# Mutations in an antibody Fv against RuvC

The starting design was an antibody Fv modelled on a largely helical face of RuvC, the crossover junction endodeoxyribonuclease from Caldisericota.

Target: MDRKIDKFTVLGVDPGVATTGFAIVEKEKDQINLIKYGVIKTNKNAELGERLGVLYKNLSEIFSNYNIDFVAVEKIFFNTNLKTVVSVSEARGVVLLSSFIHNKKVFEYTPLEAKKTVVGFGRASKSEIQDTLKAILNLNEPPKPDDAADAIALALCHIYSYNFYLKAQDD

Starting design: VH: QVQLQESGPGLVKPSETLSLTCTVSGGSLDDSILSWIRQPPGKGLEWIGYIIVDVIALYNPSLRSRVTISVDTSKNQFSLKLSSVTAADTAVYYCARAPQEPFQPKVNFDIWGQGTMVTVSS VL: DIQMTQSPSSLSASVGDRVTITCQASQDIGSGLNWYQQKPGKAPKLLIYDASSLQTGVPSRFSGSGSGTDFTFTISSLQPEDIATYYCQQFTGYLVTFGLGTKVDIK

A model of the two together, with the target as the first chain:
């Protein structure tokens, strides 16, 4: 059966007002290509609206310059610090809005799901995640910084989960 | 019941490419993690790599530059190519599979082929 | 890269003896460790998966324990048919590493 998705590109996003990690990962059959990754930083001295505007502009440029099929974003947990939850929620809102405006489907994954997919267990350290990403993507160095590496992990989680999700729907 | 069978030449000359095929019967390639493992005579097991069809292919870092694993879904087969072989590549070659699970690839090889001996010699 | 140190490299024991084999990982691998039996001239056979889960059809005299870095495989009462080489195998991070094996013989 040849209706499966042979090629697609995922934008993984680890949202935050100060720093948002992103990764553009292409899957073509059994090959995974890391197209680009990095962080979007905002000026800590700027007003919140200006900072969110910088995030929006950068995401819009990504959608304009790359053929993104899916967005994979970290799911929020309420058992973290309240200031952290608020900041992540604000940045995540911009990710969702920009994805909607550009007609991109958004999928959400917990940090536990992303860690299990990449490393095989949920208590993995950040260095274990980064070393594994180096191996999976055949990189010269483990990907840095942590926020960008986490975005790569989210993209890989989607790649693994989406193919399994399609198989489960055929039941 | 799923069964695996290795096939290919038993003798390969140094510097050439070792080429093996694993035929899967009684099951689908799509529900499995499909792997090649080798064992030099009198020595332990060495993982070569695996493929999850239409998801990812991964290789042992020590062999990555010389290894390709590929799938032919029309024949229900997956294959190994190992380039630039030397005498150190003489081994029994096994194909094996692990069941695919959501969110976590658990690589527990529950089905193995019987193995095929490949000798690298002039 | 995750390295697996398996001990001992060989052992001999009498029928009915308790046999213990250990495997140590160079870093935390959670419960991501399997045990295989390989009889002479045969392919390996999965006995224990996820550190402690018994594969279907495997006799209950085989067991596994441990998590993190230290893992133990036990044969509670060695039988003549248990003559084999035993391998641990980790799979954390998609990559697979086997231990060097433990050859078990009967005295």
């Amino acid at each position: 059966m040849d209706r499966k998705i042979d090629k697609f590109t995922v934008l993984g996003v680890d949202p935050g007002v100060a720093t948002t990690g992103f990764a553009i990962v292409e899957k073509e059959k059994d090959q995974i290509n890391l197209i680009k990754y990095g962080v979007i930083k905002t000026n800590k001295n700027a007003e919140l609206g200006e900072r969110l505007g910088v995030l929006y502009k950068n995401l819009s440029e990504i959608f304009s310059n790359y053929n993104i099929d899916f967005v994979a974003v970290e799911k929020i947990f309420f058992n973290t610090n309240l200031k952290t939850v608020v900041s992540v929620s604000e940045a995540r809102g911009v990710v969702l809005l920009s994805s909607f405006i550009h007609n991109k489907k958004v999928f959400e994954y917990t940090p536990l799901e992303a860690k299990k997919t990449v490393v095989g267990f949920g208590r993995a350290s950040k260095s274990e995640i980064q070393d594994t990403l180096k191996a999976i993507l055949n990189l010269n160095e483990p990907p840095k910084p942590d926020d960008a590496a986490d975005a790569i992990a989210l993209a890989l989680c989607h790649i693994y989960s989406y193919n399994f999700y399609l198989k489960a729907q055929d039941d | 019941q799923v069964q695996l069978q290795e096939s290919g030449p038993g003798l390969v000359k140094p510097s050439e490419t070792l080429s093996l095929t694993c035929t899967v019967s009684g099951g689908s390639l799509d529900d499995s993690i499909l792997s090649w493992i080798r064992q030099p005579p009198g020595k332990g097991l060495e993982w070569i790599g695996y493929i999850i069809v239409d998801v990812i292919a991964l290789y042992n870092p020590s062999l990555r530059s010389r290894v390709t694993i590929s799938v032919d879904t029309s024949k229900n087969q997956f294959s190994l190519k190992l380039s630039s072989v030397t005498a150190a590549d003489t081994a029994v070659y096994y194909c094996a599979r692990a069941p695919q699970e959501p969110f976590q690839p658990k690589v527990n090889f529950d089905i193995w082929g019987q193995g095929t001996m490949v000798t690298v010699s002039s | 890269d995750i390295q697996m140190t398996q001990s001992p490299s060989s052992l001999s024991a009498s029928v009915g003896d308790r046999v213990t084999i250990t495997c140590q990982a160079s870093q935390d691998i959670g419960s991501g460790l399997n045990w295989y039996q390989q009889k002479p001239g045969k392919a390996p056979k999965l006995l224990i998966y996820d550190a402690s889960s018994l594969q279907t059809g495997v006799p209950s005299r085989f067991s596994g324990s441990g998590s993190g870095t230290d893992f133990t495989f036990t044969i509670s009462s060695l039988q003549p048919e248990d003559i084999a080489t035993y391998y641990c195998q980790q799979f954390t991070g998609y990559l697979v590493t086997f231990g060097l094996g433990t050859k078990v013989d009967i005295k």

Residues are numbered sequentially along each chain, not by an antibody scheme. CDR-H2 lay against target Lys4, Asp30 and Ile32, CDR-H3 reached target Thr117, Tyr160 and Phe164, and the light chain met the surface around target Val119 and Phe121. All structures and binding effects were computed rather than measured, and could be mistaken.

Design 1. Heavy A57N replaced an alanine whose backbone hydrogen-bonded to that of target Asp30. The mutation was predicted to destabilize the complex relative to the parent sequence, meaning the best design so far. No reliable pose emerged, but asparagine may have been too bulky where the backbones met.

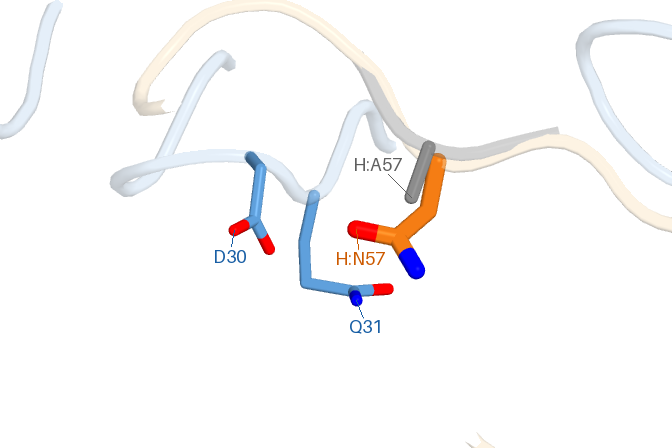
Heavy A57N near target Asp30 and Gln31, with the old side chain gray, the new one orange and target residues blue. In every panel, a dashed line is a polar contact in that particular model; only those that persist from model to model count as bonds in the text.

Design 2. Light T92W changed a threonine that rested against target Val119 and Phe121. Relative to the parent sequence, predicted affinity was lowered. The binder could not be placed with confidence, and the large indole perhaps lacked room.

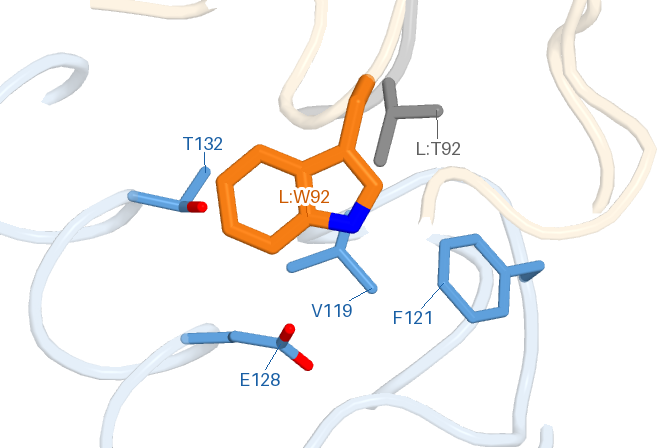
Light T92W with target Val119, Phe121, Glu128 and Thr132.

Design 3. Heavy L58N altered a leucine in contact with target Ile136. The prediction for binding was a loss. The new contacts were uncertain, although a polar amide would plausibly suit isoleucine less well than leucine did.

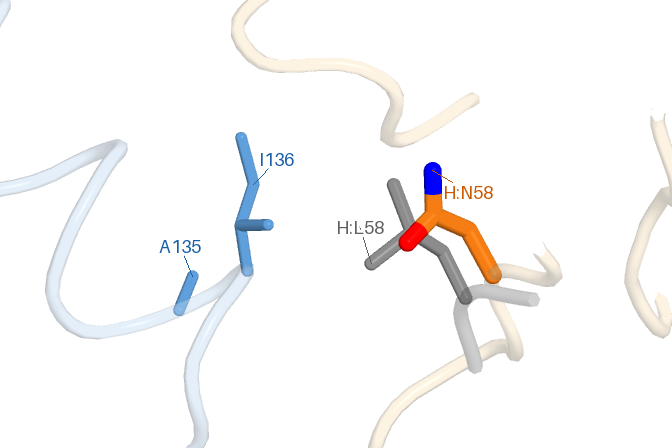
Heavy L58N beside target Ala135 and Ile136.

Design 4. Heavy F103W enlarged a phenylalanine that touched target Glu113 and Ser161 and hydrogen-bonded through its backbone to target Thr117. Carrying it, the binder was about unchanged in predicted binding, and the parent sequence was retained. Tryptophan lay against target Ser161, Phe164 and Tyr165 without the Thr117 bonds, while light Tyr94 lost contact with target Ile136. The new packing may have roughly offset those losses.

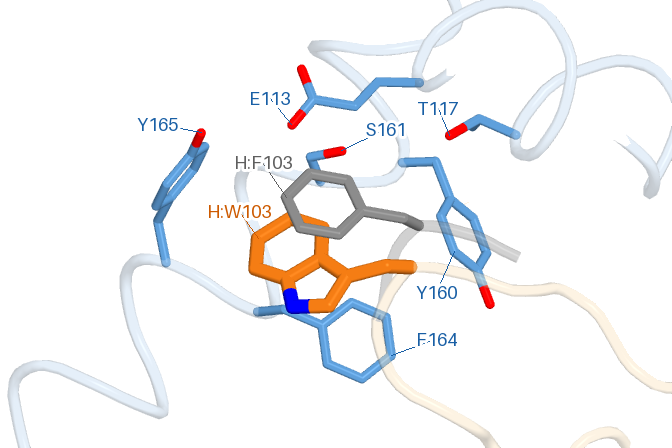
Heavy F103W among target Glu113, Thr117, Ser161, Phe164 and Tyr165.

Design 5. Light Y94R replaced a tyrosine that contacted target Thr117 and Ile136 and hydrogen-bonded to the Thr117 backbone. It left the modelled complex about as stable as before and was not kept. Arginine preserved the hydrogen bond and met target Tyr160, as heavy Ile56 now did. However, heavy Asp54 lost its packing and salt bridge with target Lys4, and heavy Glu101 its backbone bond to target Tyr160, so the changes probably cancelled.

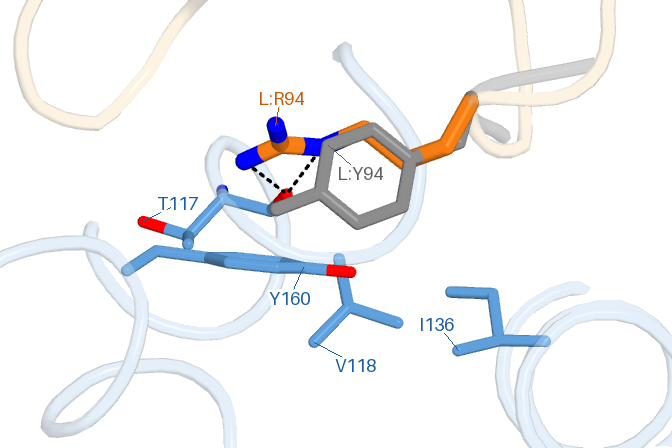
Light Y94R with target Thr117, Val118, Ile136 and Tyr160.

Design 6. Heavy I52T shortened an isoleucine that only grazed target Asp30 and Tyr160. Computed affinity fell below that of the parent sequence. There was no dependable pose, and such faint original contacts did not explain the drop.

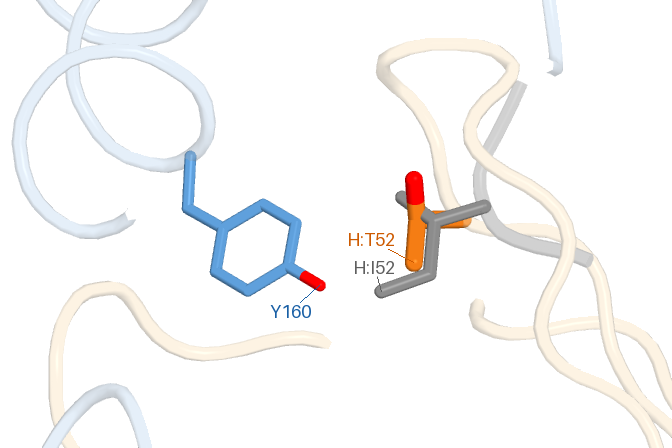
Heavy I52T near target Tyr160.

Design 7. Heavy A57S added a hydroxyl to the alanine that paired backbones with target Asp30. The binding prediction was a gain, and this design became the parent sequence. Serine kept the backbone bond and also packed against that aspartate. It was probably small enough to add polar contact where asparagine had not fitted.

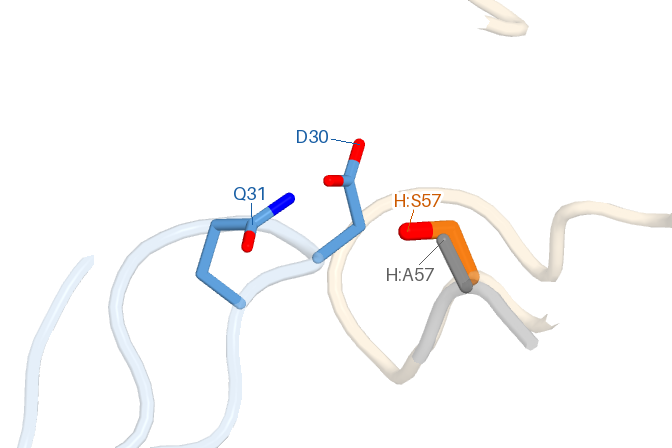
Heavy A57S beside target Asp30 and Gln31.

Design 8. Heavy P102G removed a proline ring that sat against target Phe164. With glycine, the binder was greatly impaired in predicted binding compared with the parent sequence. Its placement was unresolved, but glycine would be expected both to give up nonpolar contact and to loosen CDR-H3.

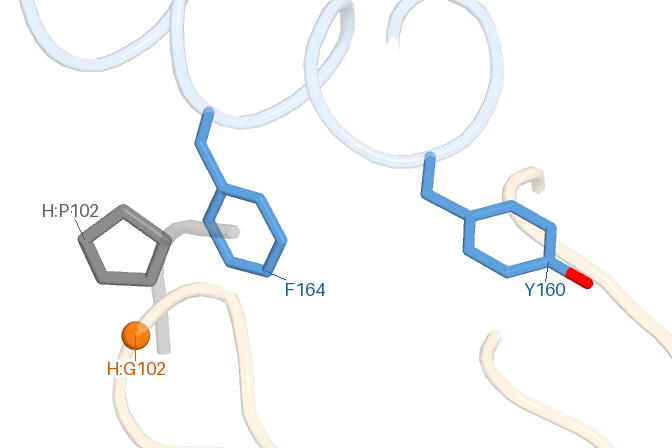
Heavy P102G with target Tyr160 and Phe164.

Design 9. Light T92P exchanged the threonine lying on target Val119 and Phe121 for proline. It was predicted to stabilize the complex and joined heavy A57S in the parent sequence. Proline retained the Phe121 contact, and light Gln27 regained a hydrogen bond to target Glu128 seen in the starting design. Unlike tryptophan, the compact ring may have steadied CDR-L3 without crowding it.

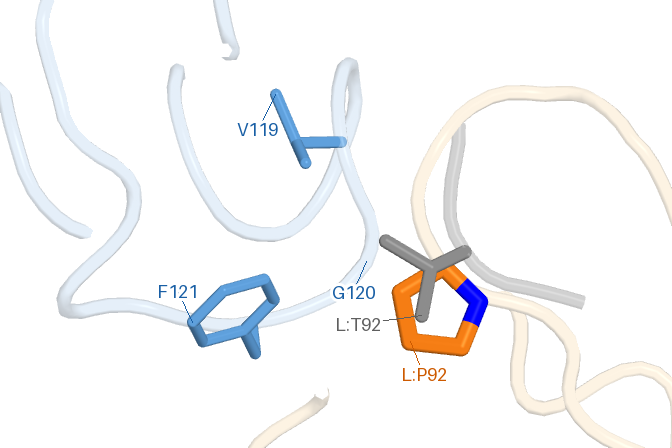
Light T92P next to target Val119, Gly120 and Phe121.

Design 10. Heavy P102Y put tyrosine in place of the proline touching target Phe164. Against the parent sequence, expected affinity was sharply lowered. No trustworthy pose was found. An aromatic ring apparently could not substitute for proline's compact shape or backbone restraint.

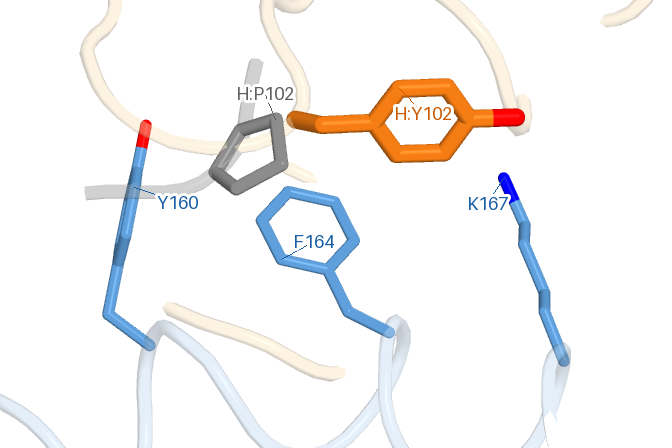
Heavy P102Y with target Tyr160, Phe164 and Lys167.

Design 11. Heavy I56E introduced a charge where isoleucine had leaned on target Ile32. The computed result was a large loss of binding. Although the pose was uncertain, a carboxylate likely suited this nonpolar contact poorly and may also have been repelled by target Asp30.

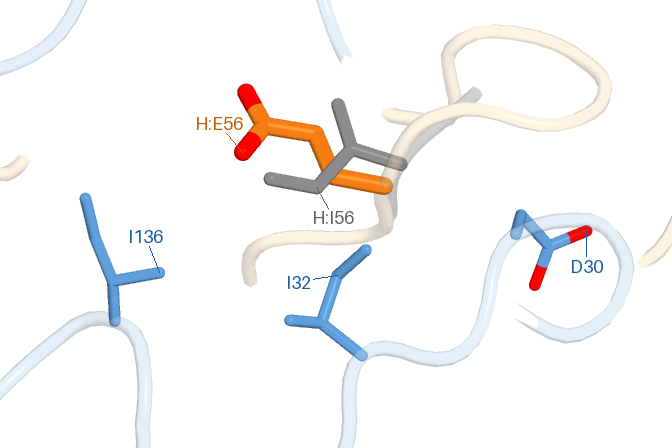
Heavy I56E laid onto the parent's pose, with target Asp30, Ile32 and Ile136.

Design 12. Light I29F changed an isoleucine that scarcely reached target Phe121. The resulting binder was predicted to bind far more weakly than the parent sequence. Its contacts could not be established, leaving the cause unclear, though the larger ring might have distorted CDR-L1.

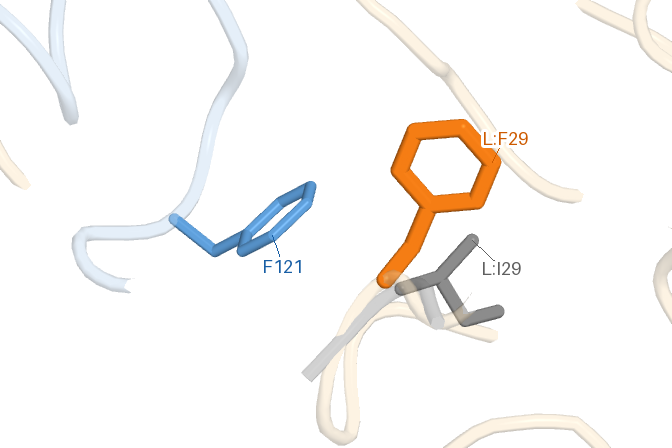
Light I29F near target Phe121.

Design 13. Heavy V55E replaced a valine that, in the parent sequence, nestled against target Ile159 and Tyr160. The mutation strongly destabilized the modelled complex. No convincing pose resulted, and the cost of burying a charge against hydrophobic side chains was a likely reason.

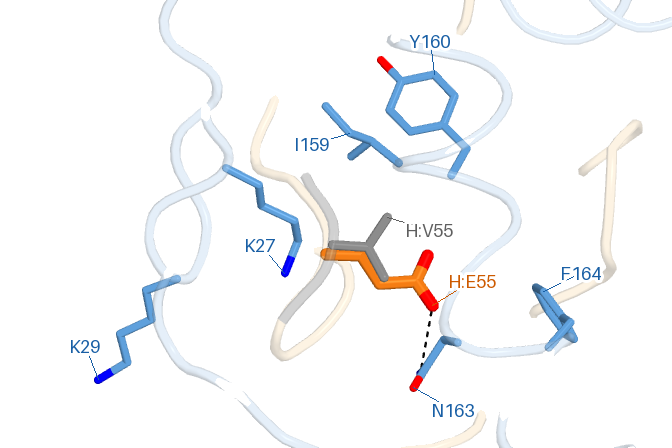
Heavy V55E among target Lys27, Lys29, Ile159, Tyr160, Asn163 and Phe164.

Design 14. Heavy P102F substituted phenylalanine for the proline on target Phe164. Predicted affinity dropped far below that of the parent sequence, again without a reliable pose. Together with glycine and tyrosine, this suggested that the loop depended on proline's geometry more than on hydrophobicity alone.

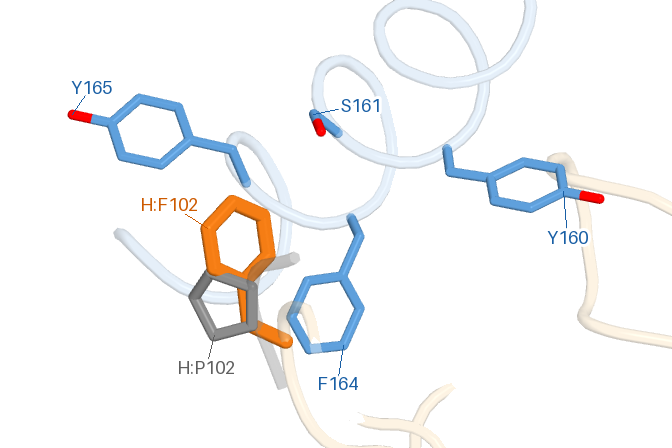
Heavy P102F with target Tyr160, Ser161, Phe164 and Tyr165.

Design 15. Heavy I52Q changed an isoleucine that by now packed against target Tyr160. The prediction was a large loss of binding. The new contacts remained unknown, but threonine and glutamine were both more polar than isoleucine, which pointed to a need for nonpolar packing here.

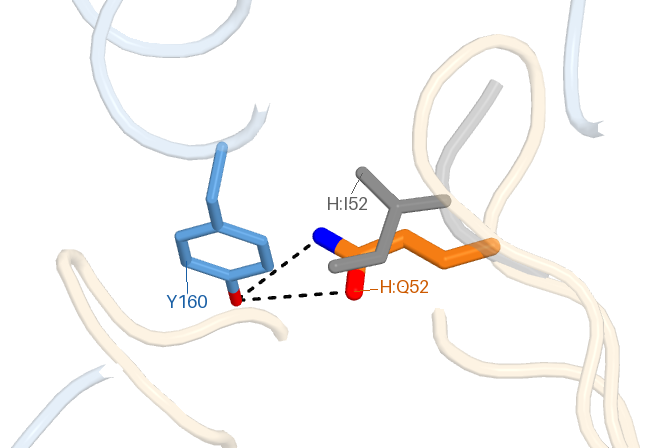
Heavy I52Q beside target Tyr160.

Design 16. Heavy Q100F replaced a glutamine that lay against target Tyr160 in the parent sequence. Carrying it, the binder was greatly improved in predicted binding, and the mutation was kept. Phenylalanine packed on the same tyrosine. Heavy Pro102 gained a backbone hydrogen bond to target Thr117 and contact with target Ser161, while heavy Pro105 reached target Lys116. The aromatic pairing may have seated the whole of CDR-H3 more snugly.

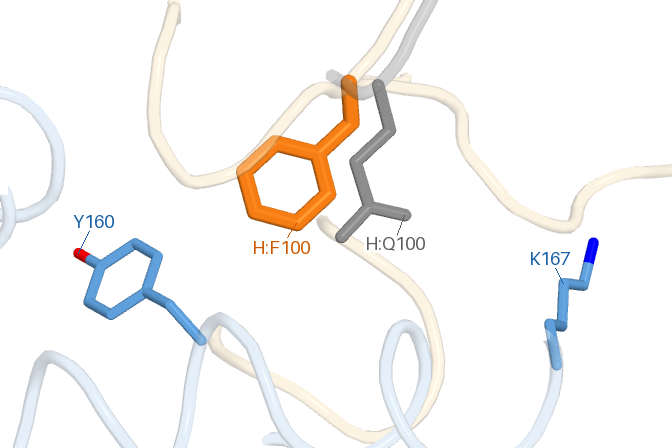
Heavy Q100F with target Tyr160 and Lys167.

Design 16 was the best overall. It combined heavy A57S, light T92P and heavy Q100F, and was predicted to bind far better than the starting design. In its confidently modelled interface, heavy Ser57 also made side-chain hydrogen bonds to target Asp30 and Gln31.

Final design: VH: QVQLQESGPGLVKPSETLSLTCTVSGGSLDDSILSWIRQPPGKGLEWIGYIIVDVISLYNPSLRSRVTISVDTSKNQFSLKLSSVTAADTAVYYCARAPFEPFQPKVNFDIWGQGTMVTVSS VL: DIQMTQSPSSLSASVGDRVTITCQASQDIGSGLNWYQQKPGKAPKLLIYDASSLQTGVPSRFSGSGSGTDFTFTISSLQPEDIATYYCQQFPGYLVTFGLGTKVDIK

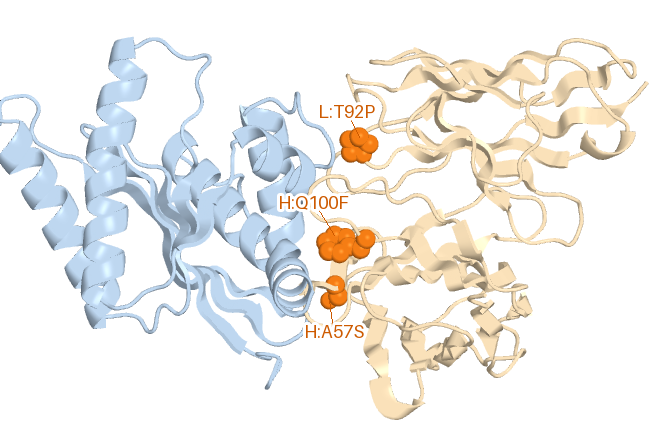
The whole final complex, with the target pale blue, the binder pale orange and side chains differing from the start as orange spheres.

Against this target, the predictions favored nonpolar packing around target Tyr160 and Phe164, with phenylalanine at heavy 100 and proline at heavy 102. They preferred aliphatic side chains at heavy 52, 55, 56 and 58, which between them faced target Tyr160, Ile32 and Ile136. Compact residues suited the flanks: serine at heavy 57 against target Asp30, and proline at light 92 against target Phe121. Tryptophan at heavy 103 and arginine at light 94 were tolerated without benefit. The predictions disfavored polar or acidic replacements at the aliphatic CDR-H2 positions, glycine or aromatics at heavy 102, asparagine at heavy 57, and bulky aromatics at light 29 or 92.